Engineering a nanobody against a MAP kinase kinase kinase 5-like protein

The surface covered by the nanobody was largely helical, with a nonpolar patch bordered by charged side chains, many of them basic. It belonged to an amniote mitogen-activated protein kinase kinase kinase 5-like protein, of which the sequence here may be only one domain.

Target: MKIETNRLLEELVQKEKELQALLCQAIEEKDQEIKHLKLKSQPIDIPGLPACHLNSPGANTEDSELTEWLRENGADEDTISRFLAEDYSLADVLYYVTRDDLKCLRLRGGMLCTLWKAITDFRDKQT

Starting nanobody: EVQLVESGGGLVQAGGSLRLSCVASGISISTADIAWYRQPPGNERDWVATIVDHTTDYADSVKGRFTVSRDNAKNTLYLQMNSLEPEDTATYYCWDMDRDIWGQGTLVTVSS

Here is the predicted structure of the unmutated complex.
Amino acid sequence: MKIETNRLLEELVQKEKELQALLCQAIEEKDQEIKHLKLKSQPIDIPGLPACHLNSPGANTEDSELTEWLRENGADEDTISRFLAEDYSLADVLYYVTRDDLKCLRLRGGMLCTLWKAITDFRDKQT
Amino acid sequence: EVQLVESGGGLVQAGGSLRLSCVASGISISTADIAWYRQPPGNERDWVATIVDHTTDYADSVKGRFTVSRDNAKNTLYLQMNSLEPEDTATYYCWDMDRDIWGQGTLVTVSS
Repeated sequence: MKIETNRLLEELVQKEKELQALLCQAIEEKDQEIKHLKLKSQPIDIPGLPACHLNSPGANTEDSELTEWLRENGADEDTISRFLAEDYSLADVLYYVTRDDLKCLRLRGGMLCTLWKAITDFRDKQT
Repeated sequence: EVQLVESGGGLVQAGGSLRLSCVASGISISTADIAWYRQPPGNERDWVATIVDHTTDYADSVKGRFTVSRDNAKNTLYLQMNSLEPEDTATYYCWDMDRDIWGQGTLVTVSS
């Protein structure tokens, strides 16, 4: 009985992890769709930018802006890598990322809290 | 309607202990993601501690001295503060991260 109960508990925990992973995957796919729609609706034309930088379109500039903002808010290199792996821009983070999106990055609770507060504070100022 | 109410603040001597309470209504503390923040006089709010899902995390300045716990029967989150220092003087707030709701705060003054 105790052995069977422990197996059931382990199966339940495993199924919960699988469901969470599927939810995080679905959220990630939705976030990518929103990003593609945003790119179509906003031109990426920065006056004064050399043409050779346009051949590496915004990725380094967007990564640099996001990385700098994350460091200003106390993010470590692991946290920064997780954001870059999801292909977030700073605009994505400030305007579109949800708390569930951040939870899918599996950050420490303190890092999650700090970054979410910074996002929330930014959004409160925009209203 | 969701509300958070902090209490338990007061004047305490350096080296002392104090337990703050954050009483929730309109939500269940057992499932809420809550953070403790503090605002020293004349400064911005600083992160102190967080409980997200079932995992706690602490700012380096308080790690080992402060402990977060839940009492689900009272729908209350606690912050146990030990070995208090004058630098811990602040108004302490709890924050519901999902709903972006803050309590009114409770003042802690650490003397000497």

All structures and outcomes were computed, and none was measured in a laboratory. Residues are numbered sequentially along each chain, without an antibody numbering scheme. Each trial mutated the best design so far and was compared with it.

The first trial was Ala35→Asn + Tyr58→Asn. Ala35, in CDR1, grazed the target's Cys113, and Tyr58, in CDR2, grazed its Arg108. For this pair, the model expected binding to fall sharply. The variant could not be placed reliably, and such faint original contacts did little to explain why. Both residues may have supported the nanobody's own structure.

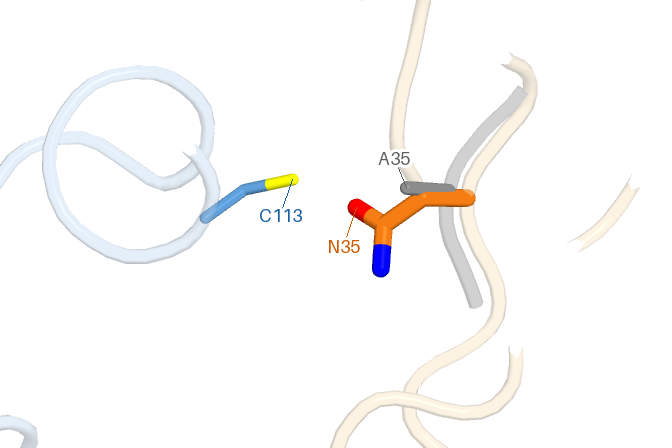
Ala35→Asn near target Cys113, overlaid on the earlier design's pose, with the old side chain gray, the new one orange and target residues blue. In every panel, a dashed line is a polar contact in that particular model; the discussion ignores those that don't recur across predictions.

The second trial was Asp57→Val + Tyr58→Gln. Beside the lightly engaged Tyr58, Asp57 formed a salt bridge with the target's Arg108, lay against Gly109 and hydrogen-bonded to the Gly110 backbone. Next to the starting design, the variant was predicted to bind far worse. No trustworthy pose emerged. Valine offers neither a charge nor a side-chain hydrogen bond acceptor, a plausible cause, although Gln58 may have contributed.

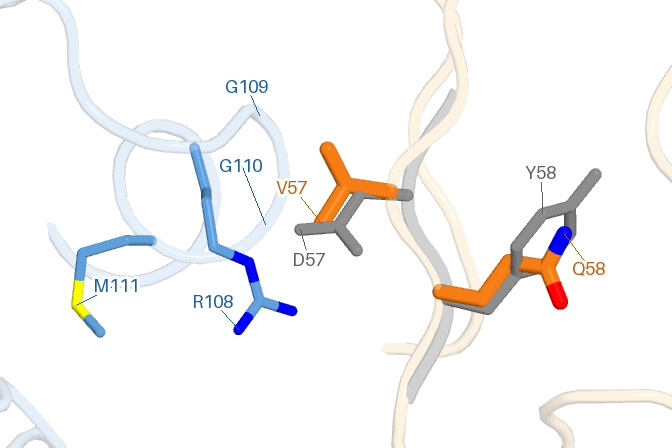
Asp57→Val + Tyr58→Gln, overlaid on the earlier pose, beside target Arg108, Gly109 and Gly110.

The third trial, in CDR3, was Asp98→Gln + Asp100→Asn. Asp98 formed a salt bridge with the target's Arg99, while Asp100 touched its Thr120 and sat near the like-charged Asp124. With these mutations, the model suggested, binding would probably improve. Gln98 rested against the arginine, and Asn100 hydrogen-bonded to Asp124. Elsewhere, the binder's His54 gained contact with target Val13, and its Met97 with target Trp116. Turning a repulsion into a hydrogen bond may have outweighed the lost salt bridge. Both mutations were carried forward.

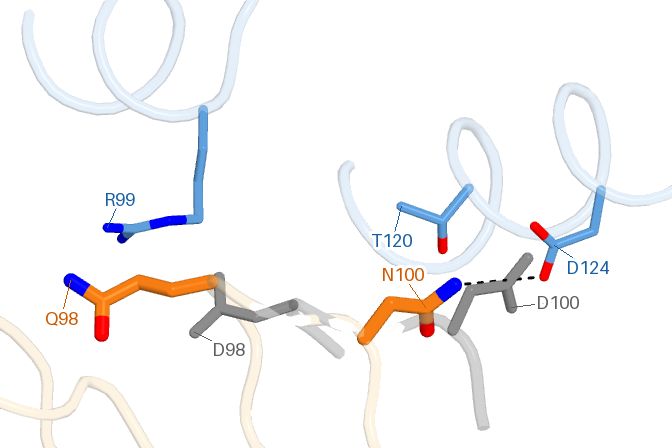
Asp98→Gln + Asp100→Asn with target Arg99, Thr120 and Asp124.

The fourth trial, also in CDR3, was Trp95→Asp + Met97→Trp. Trp95 covered the target's Cys113, Trp116 and Lys117. Met97 touched its Leu112, Cys113 and Trp116, and made a backbone hydrogen bond to the last. In the prediction, the change seemed to hurt badly, leaving no dependable pose. A charge on this mostly nonpolar patch, or a rigid ring where a flexible chain had fitted, could each have been responsible.

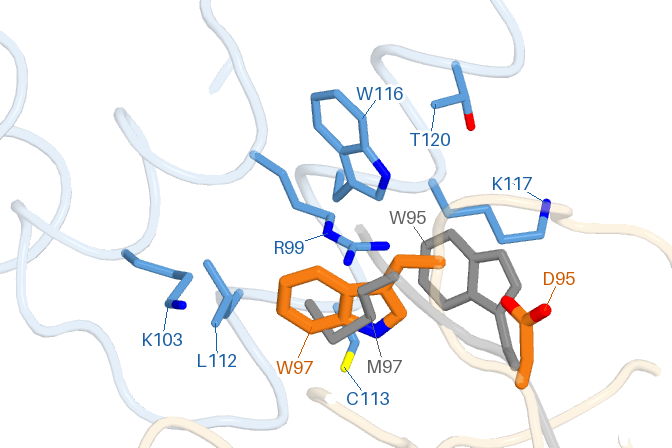
Trp95→Asp + Met97→Trp near target Leu112, Cys113, Trp116 and Lys117.

The fifth trial was Asp53→Leu + Tyr58→Phe, both in CDR2. Asp53 formed a salt bridge with the target's Lys103, and the backbone of Tyr58 now hydrogen-bonded to its Arg108. The model expected a steep drop in binding and found no convincing arrangement. Leucine could not pair with the lysine's charge, though the loss of the tyrosine hydroxyl might also have mattered.

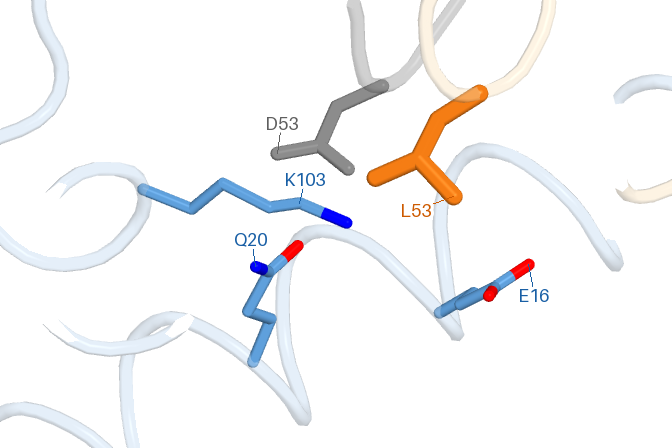
Asp53→Leu near target Glu16, Gln20 and Lys103.

The sixth trial was Asp57→Asn + Gln98→Glu. Asp57 paired with the target's Arg108 and hydrogen-bonded to the backbone of Gly109 and Gly110, while Gln98 leaned on target Arg99. Compared with the best design so far, the variant was predicted to bind less well. Asn57 kept only a contact with Gly109, which the binder's Thr50 no longer touched, and Glu98 merely brushed the arginine. Moving the negative charge apparently gave up one salt bridge without creating another.

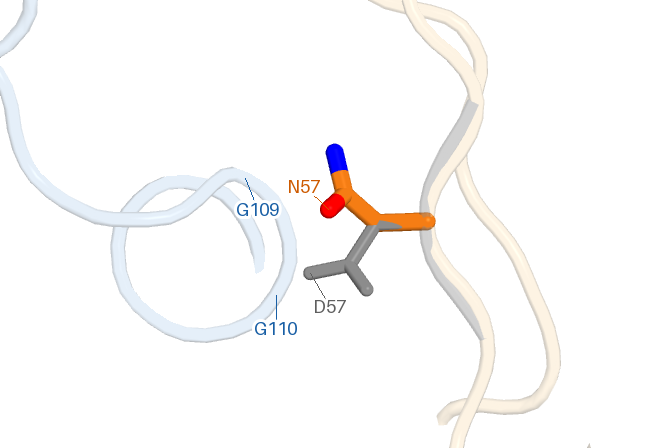
Asp57→Asn beside target Gly109 and Gly110, with the old binder overlaid on the new pose.

The seventh trial, Asp53→Phe + Asp57→Asn, replaced the partners of the target's Lys103 and Arg108. If these mutations were made, predicted binding would be severely compromised. No pose was credible. Asn57 had appeared in a milder loss in the sixth trial, so removing both acids, or adding a bulky ring, probably deepened the damage.

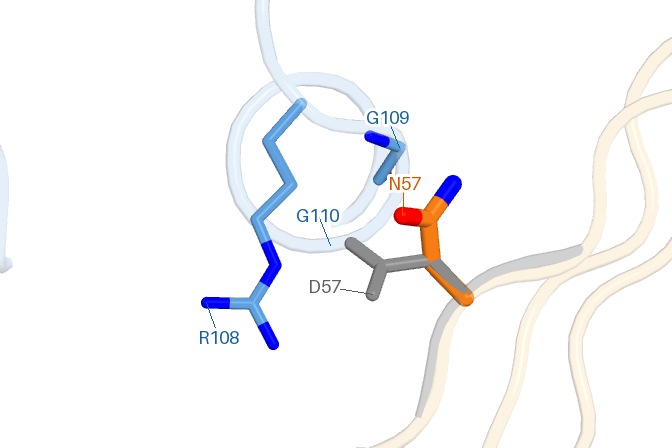
Asp57→Asn, overlaid on the earlier pose, beside target Arg108, Gly109 and Gly110.

The eighth trial was Asp53→Leu + Asn100→Leu. The old residues supplied the salt bridge to the target's Lys103 and the hydrogen bond to its Asp124. The change seemed to weaken modelled binding. Leu53 scarcely reached the lysine, while Leu100 settled against target Trp116 and Thr120. The new nonpolar contacts apparently did not repay the polar ones surrendered.

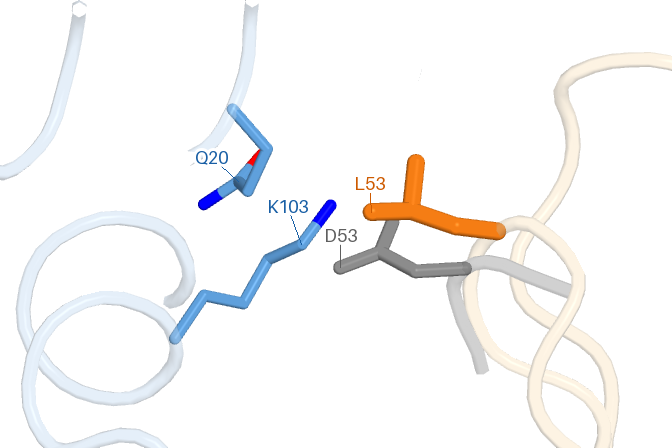
Asp53→Leu near target Gln20 and Lys103.

The ninth trial was His54→Tyr + Tyr58→Phe. His54, in CDR2, touched the target's Val13 and hydrogen-bonded to Glu16, while Tyr58 made its backbone bond to target Arg108. For this pair, the model expected binding to fall. Tyr54 only skimmed target Lys17, and Phe58 had no lasting contact. Either loss might have counted. Since phenylalanine has the same backbone as tyrosine, a small shift of the chain presumably broke that bond.

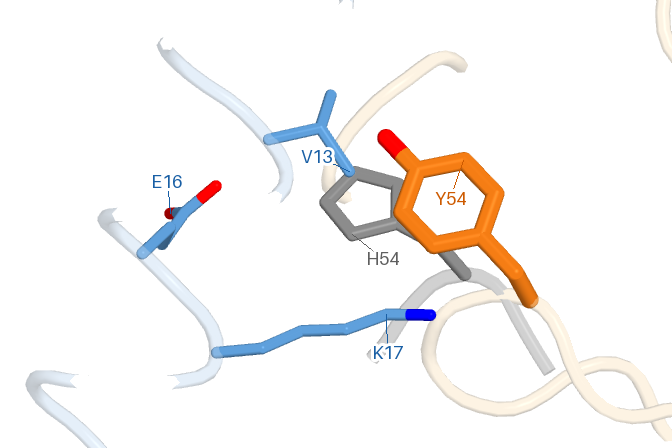
His54→Tyr with target Val13, Glu16 and Lys17.

The tenth trial was Asp57→Ser + Met97→Tyr. Asp57 engaged the target from Arg108 to Gly110, and Met97 lay across its Leu112, Cys113 and Trp116. Next to the best design so far, the variant was predicted to bind much more poorly, and its position was uncertain. Serine removed the charge, and tyrosine, like tryptophan before it, may have been too bulky for position 97.

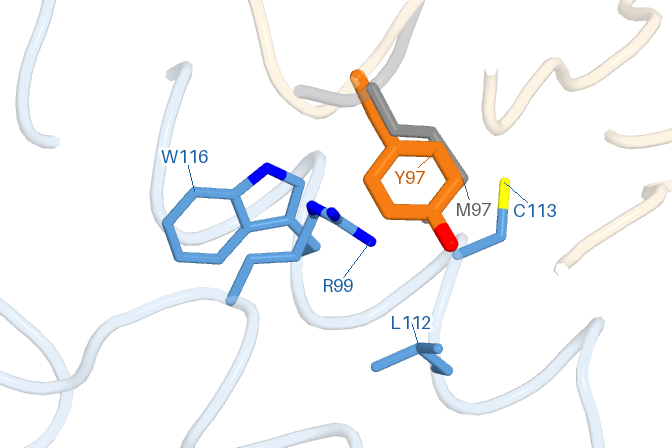
Met97→Tyr, overlaid on the earlier pose, near target Leu112, Cys113 and Trp116.

The eleventh trial was Thr50→Ile + Tyr58→Phe. Thr50, in CDR2, sat against the target's Gly109, and Tyr58 was bonded through its backbone to Arg108. With these mutations, binding would be greatly impaired, according to the model. Ile50 reached target Cys113 as well as Gly109, but Phe58 disengaged. The binder's Val52 moved from target Leu112 to Lys103, and Asp57 lost its bond to target Gly110. The larger isoleucine may have nudged CDR2 out of position, although Phe58 remained a suspect.

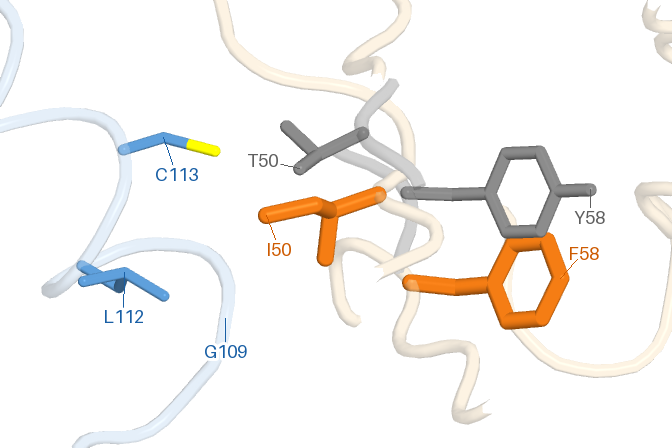
Thr50→Ile + Tyr58→Phe near target Gly109, Leu112 and Cys113.

The twelfth trial was Ser28→Ile + Arg99→Asn, in the binder's CDR1 and CDR3. Neither old residue touched the target consistently. In the prediction, the change seemed to help. The new residues also stayed clear, but the binder's Thr31 gained contact with target Leu12, and Gln98 hydrogen-bonded to the target's own Arg99. Any effect was presumably indirect, perhaps through loop shape or reduced positive charge near a basic surface. Both mutations were carried forward.

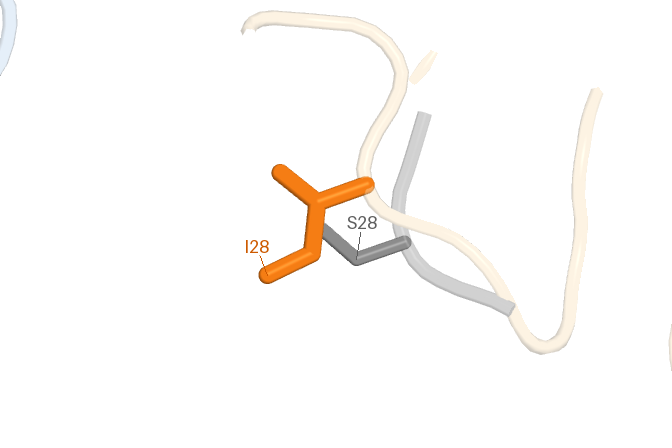
Ser28→Ile, with no target residue close enough to be drawn.

The thirteenth trial was Thr31→Ile + Tyr58→Lys. Thr31, in CDR1, touched the target's Leu12 and Glu16, and Tyr58 still made its backbone bond to Arg108. The model expected binding to hold about level. Ile31 lay against target Leu12 and Val13, and Lys58 preserved the bond, which evidently did not require an aromatic side chain. Neither mutation was kept.

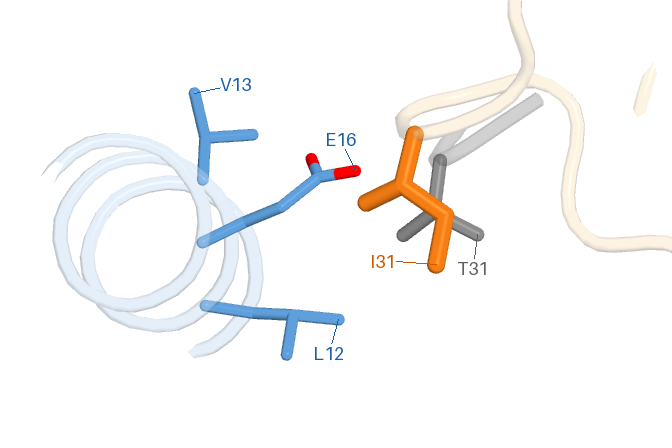
Thr31→Ile with target Leu12, Val13 and Glu16.

The fourteenth trial was Thr50→Leu + Asn100→Tyr. Thr50 touched the target's Gly109 and Cys113, while Asn100 touched Thr120 and hydrogen-bonded to Asp124. Against the best design so far, predicted binding was far weaker, and no reliable complex was found. This again suggested limited room at position 50, though Tyr100 could have shared the blame.

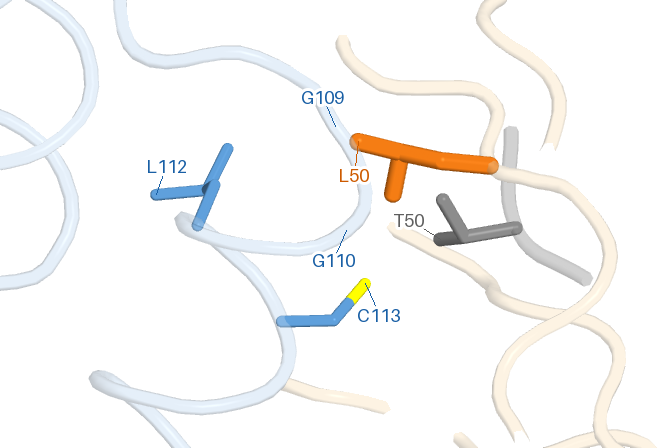
Thr50→Leu near target Gly109, Gly110, Leu112 and Cys113.

The fifteenth trial was Thr50→Val + Val52→Asn. Thr50 met the target's Gly109 and Cys113, and its CDR2 neighbor Val52 rested on target Leu112. If these mutations were made, the model indicated, binding would probably suffer. Val50, similar in size to threonine, kept both contacts, but Asn52 only grazed target Lys103 and Leu112. The binder's Tyr37 and Trp95 stopped packing against target Cys113, though Tyr37 gained a bond to its backbone. A polar amide facing leucine was the likelier problem.

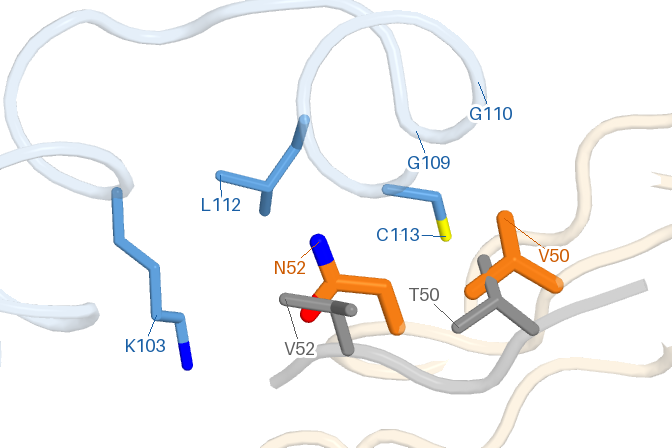
Thr50→Val + Val52→Asn near target Lys103, Gly109, Leu112 and Cys113.

The sixteenth trial was Asp57→Ser + Asn100→Thr. Asp57 bonded to the target's Arg108 and Gly110, and Asn100 to its Asp124. The change seemed to reduce predicted binding. Ser57 and Thr100 still touched target Gly109 and Thr120, respectively, but the salt bridge and hydrogen bonds were gone. Short hydroxyl side chains apparently could not replace the longer polar groups.

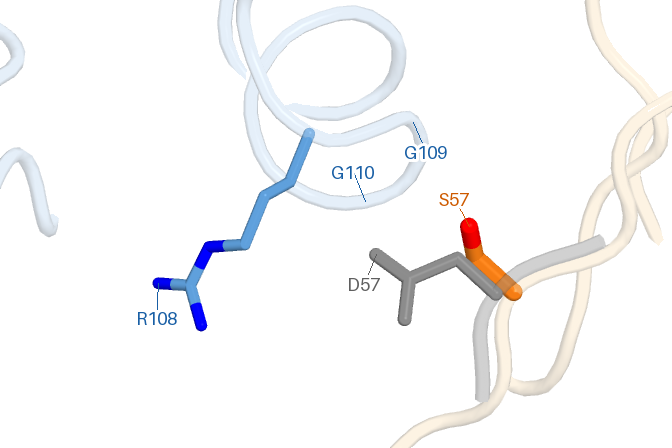
Asp57→Ser beside target Arg108, Gly109 and Gly110.

The seventeenth trial was His54→Asp + Met97→Leu. His54 touched the target's Val13 and Lys17 and bonded to Glu16, while Met97 covered its Leu112, Cys113 and Trp116. For this pair, the model expected little change in binding. Leu97 reproduced methionine's contacts, including the backbone hydrogen bond. Asp54 lost touch with the target, and a few contacts elsewhere lapsed. The histidine seemed dispensable, unless leucine offset its loss. Neither mutation was kept.

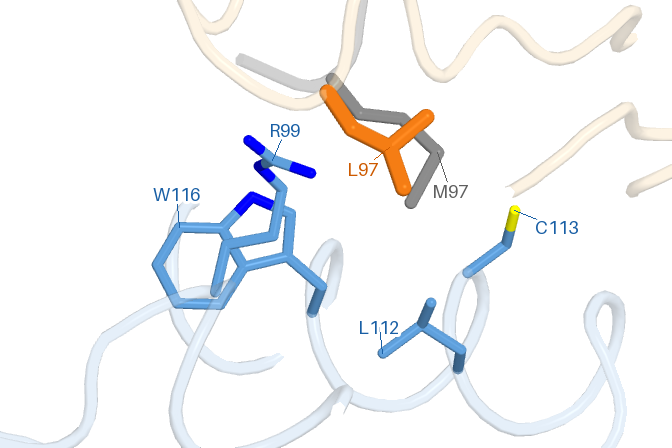
Met97→Leu with target Arg99, Leu112, Cys113 and Trp116.

The best design overall came from the twelfth trial and carried Ser28→Ile + Asp98→Gln + Arg99→Asn + Asp100→Asn. It was predicted to bind far better than the starting nanobody, with moderate confidence in the modelled interface.

Final nanobody: EVQLVESGGGLVQAGGSLRLSCVASGIIISTADIAWYRQPPGNERDWVATIVDHTTDYADSVKGRFTVSRDNAKNTLYLQMNSLEPEDTATYYCWDMQNNIWGQGTLVTVSS

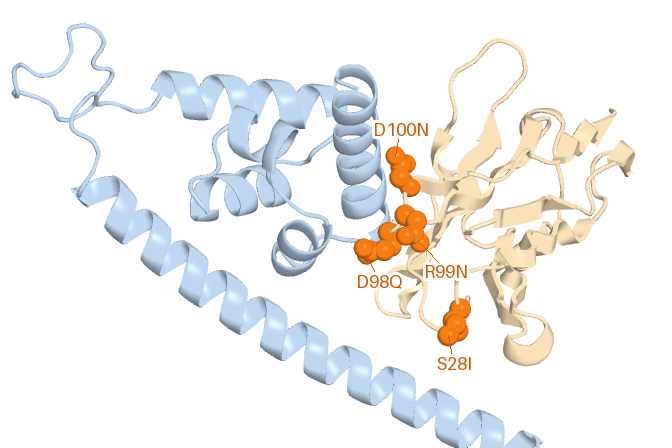
The final complex, with the target pale blue, the binder pale orange and side chains that differ from the start as orange spheres.

Because mutations came in pairs, the lessons for single positions remained inferences. The predictions favored nonpolar coverage of the target's helix from Gly109 to Lys117, supplied by the binder's Trp95, Val52 and a methionine or leucine at 97, together with the untested framework residues Tyr37, Trp47 and Trp102. They also favored a small residue such as threonine at binder position 50.

Around that center, the predictions favored matched polar groups. The binder's Asp53 faced target Lys103, its Asp57 faced target Arg108 and the Gly110 backbone, and its untested Asp33 paired with target Arg99 and Lys103. Neutral amides suited binder positions 98 and 100, opposite target Arg99 and Asp124. Positions 31, 54 and 58 accepted some substitutions, although every variant with phenylalanine, asparagine or glutamine at 58 fared worse. The predictions argued against removing the acids at 53 and 57, placing an acid at 100, enlarging residue 50, putting an aromatic ring at 97, or introducing polar side chains at 52 and 95.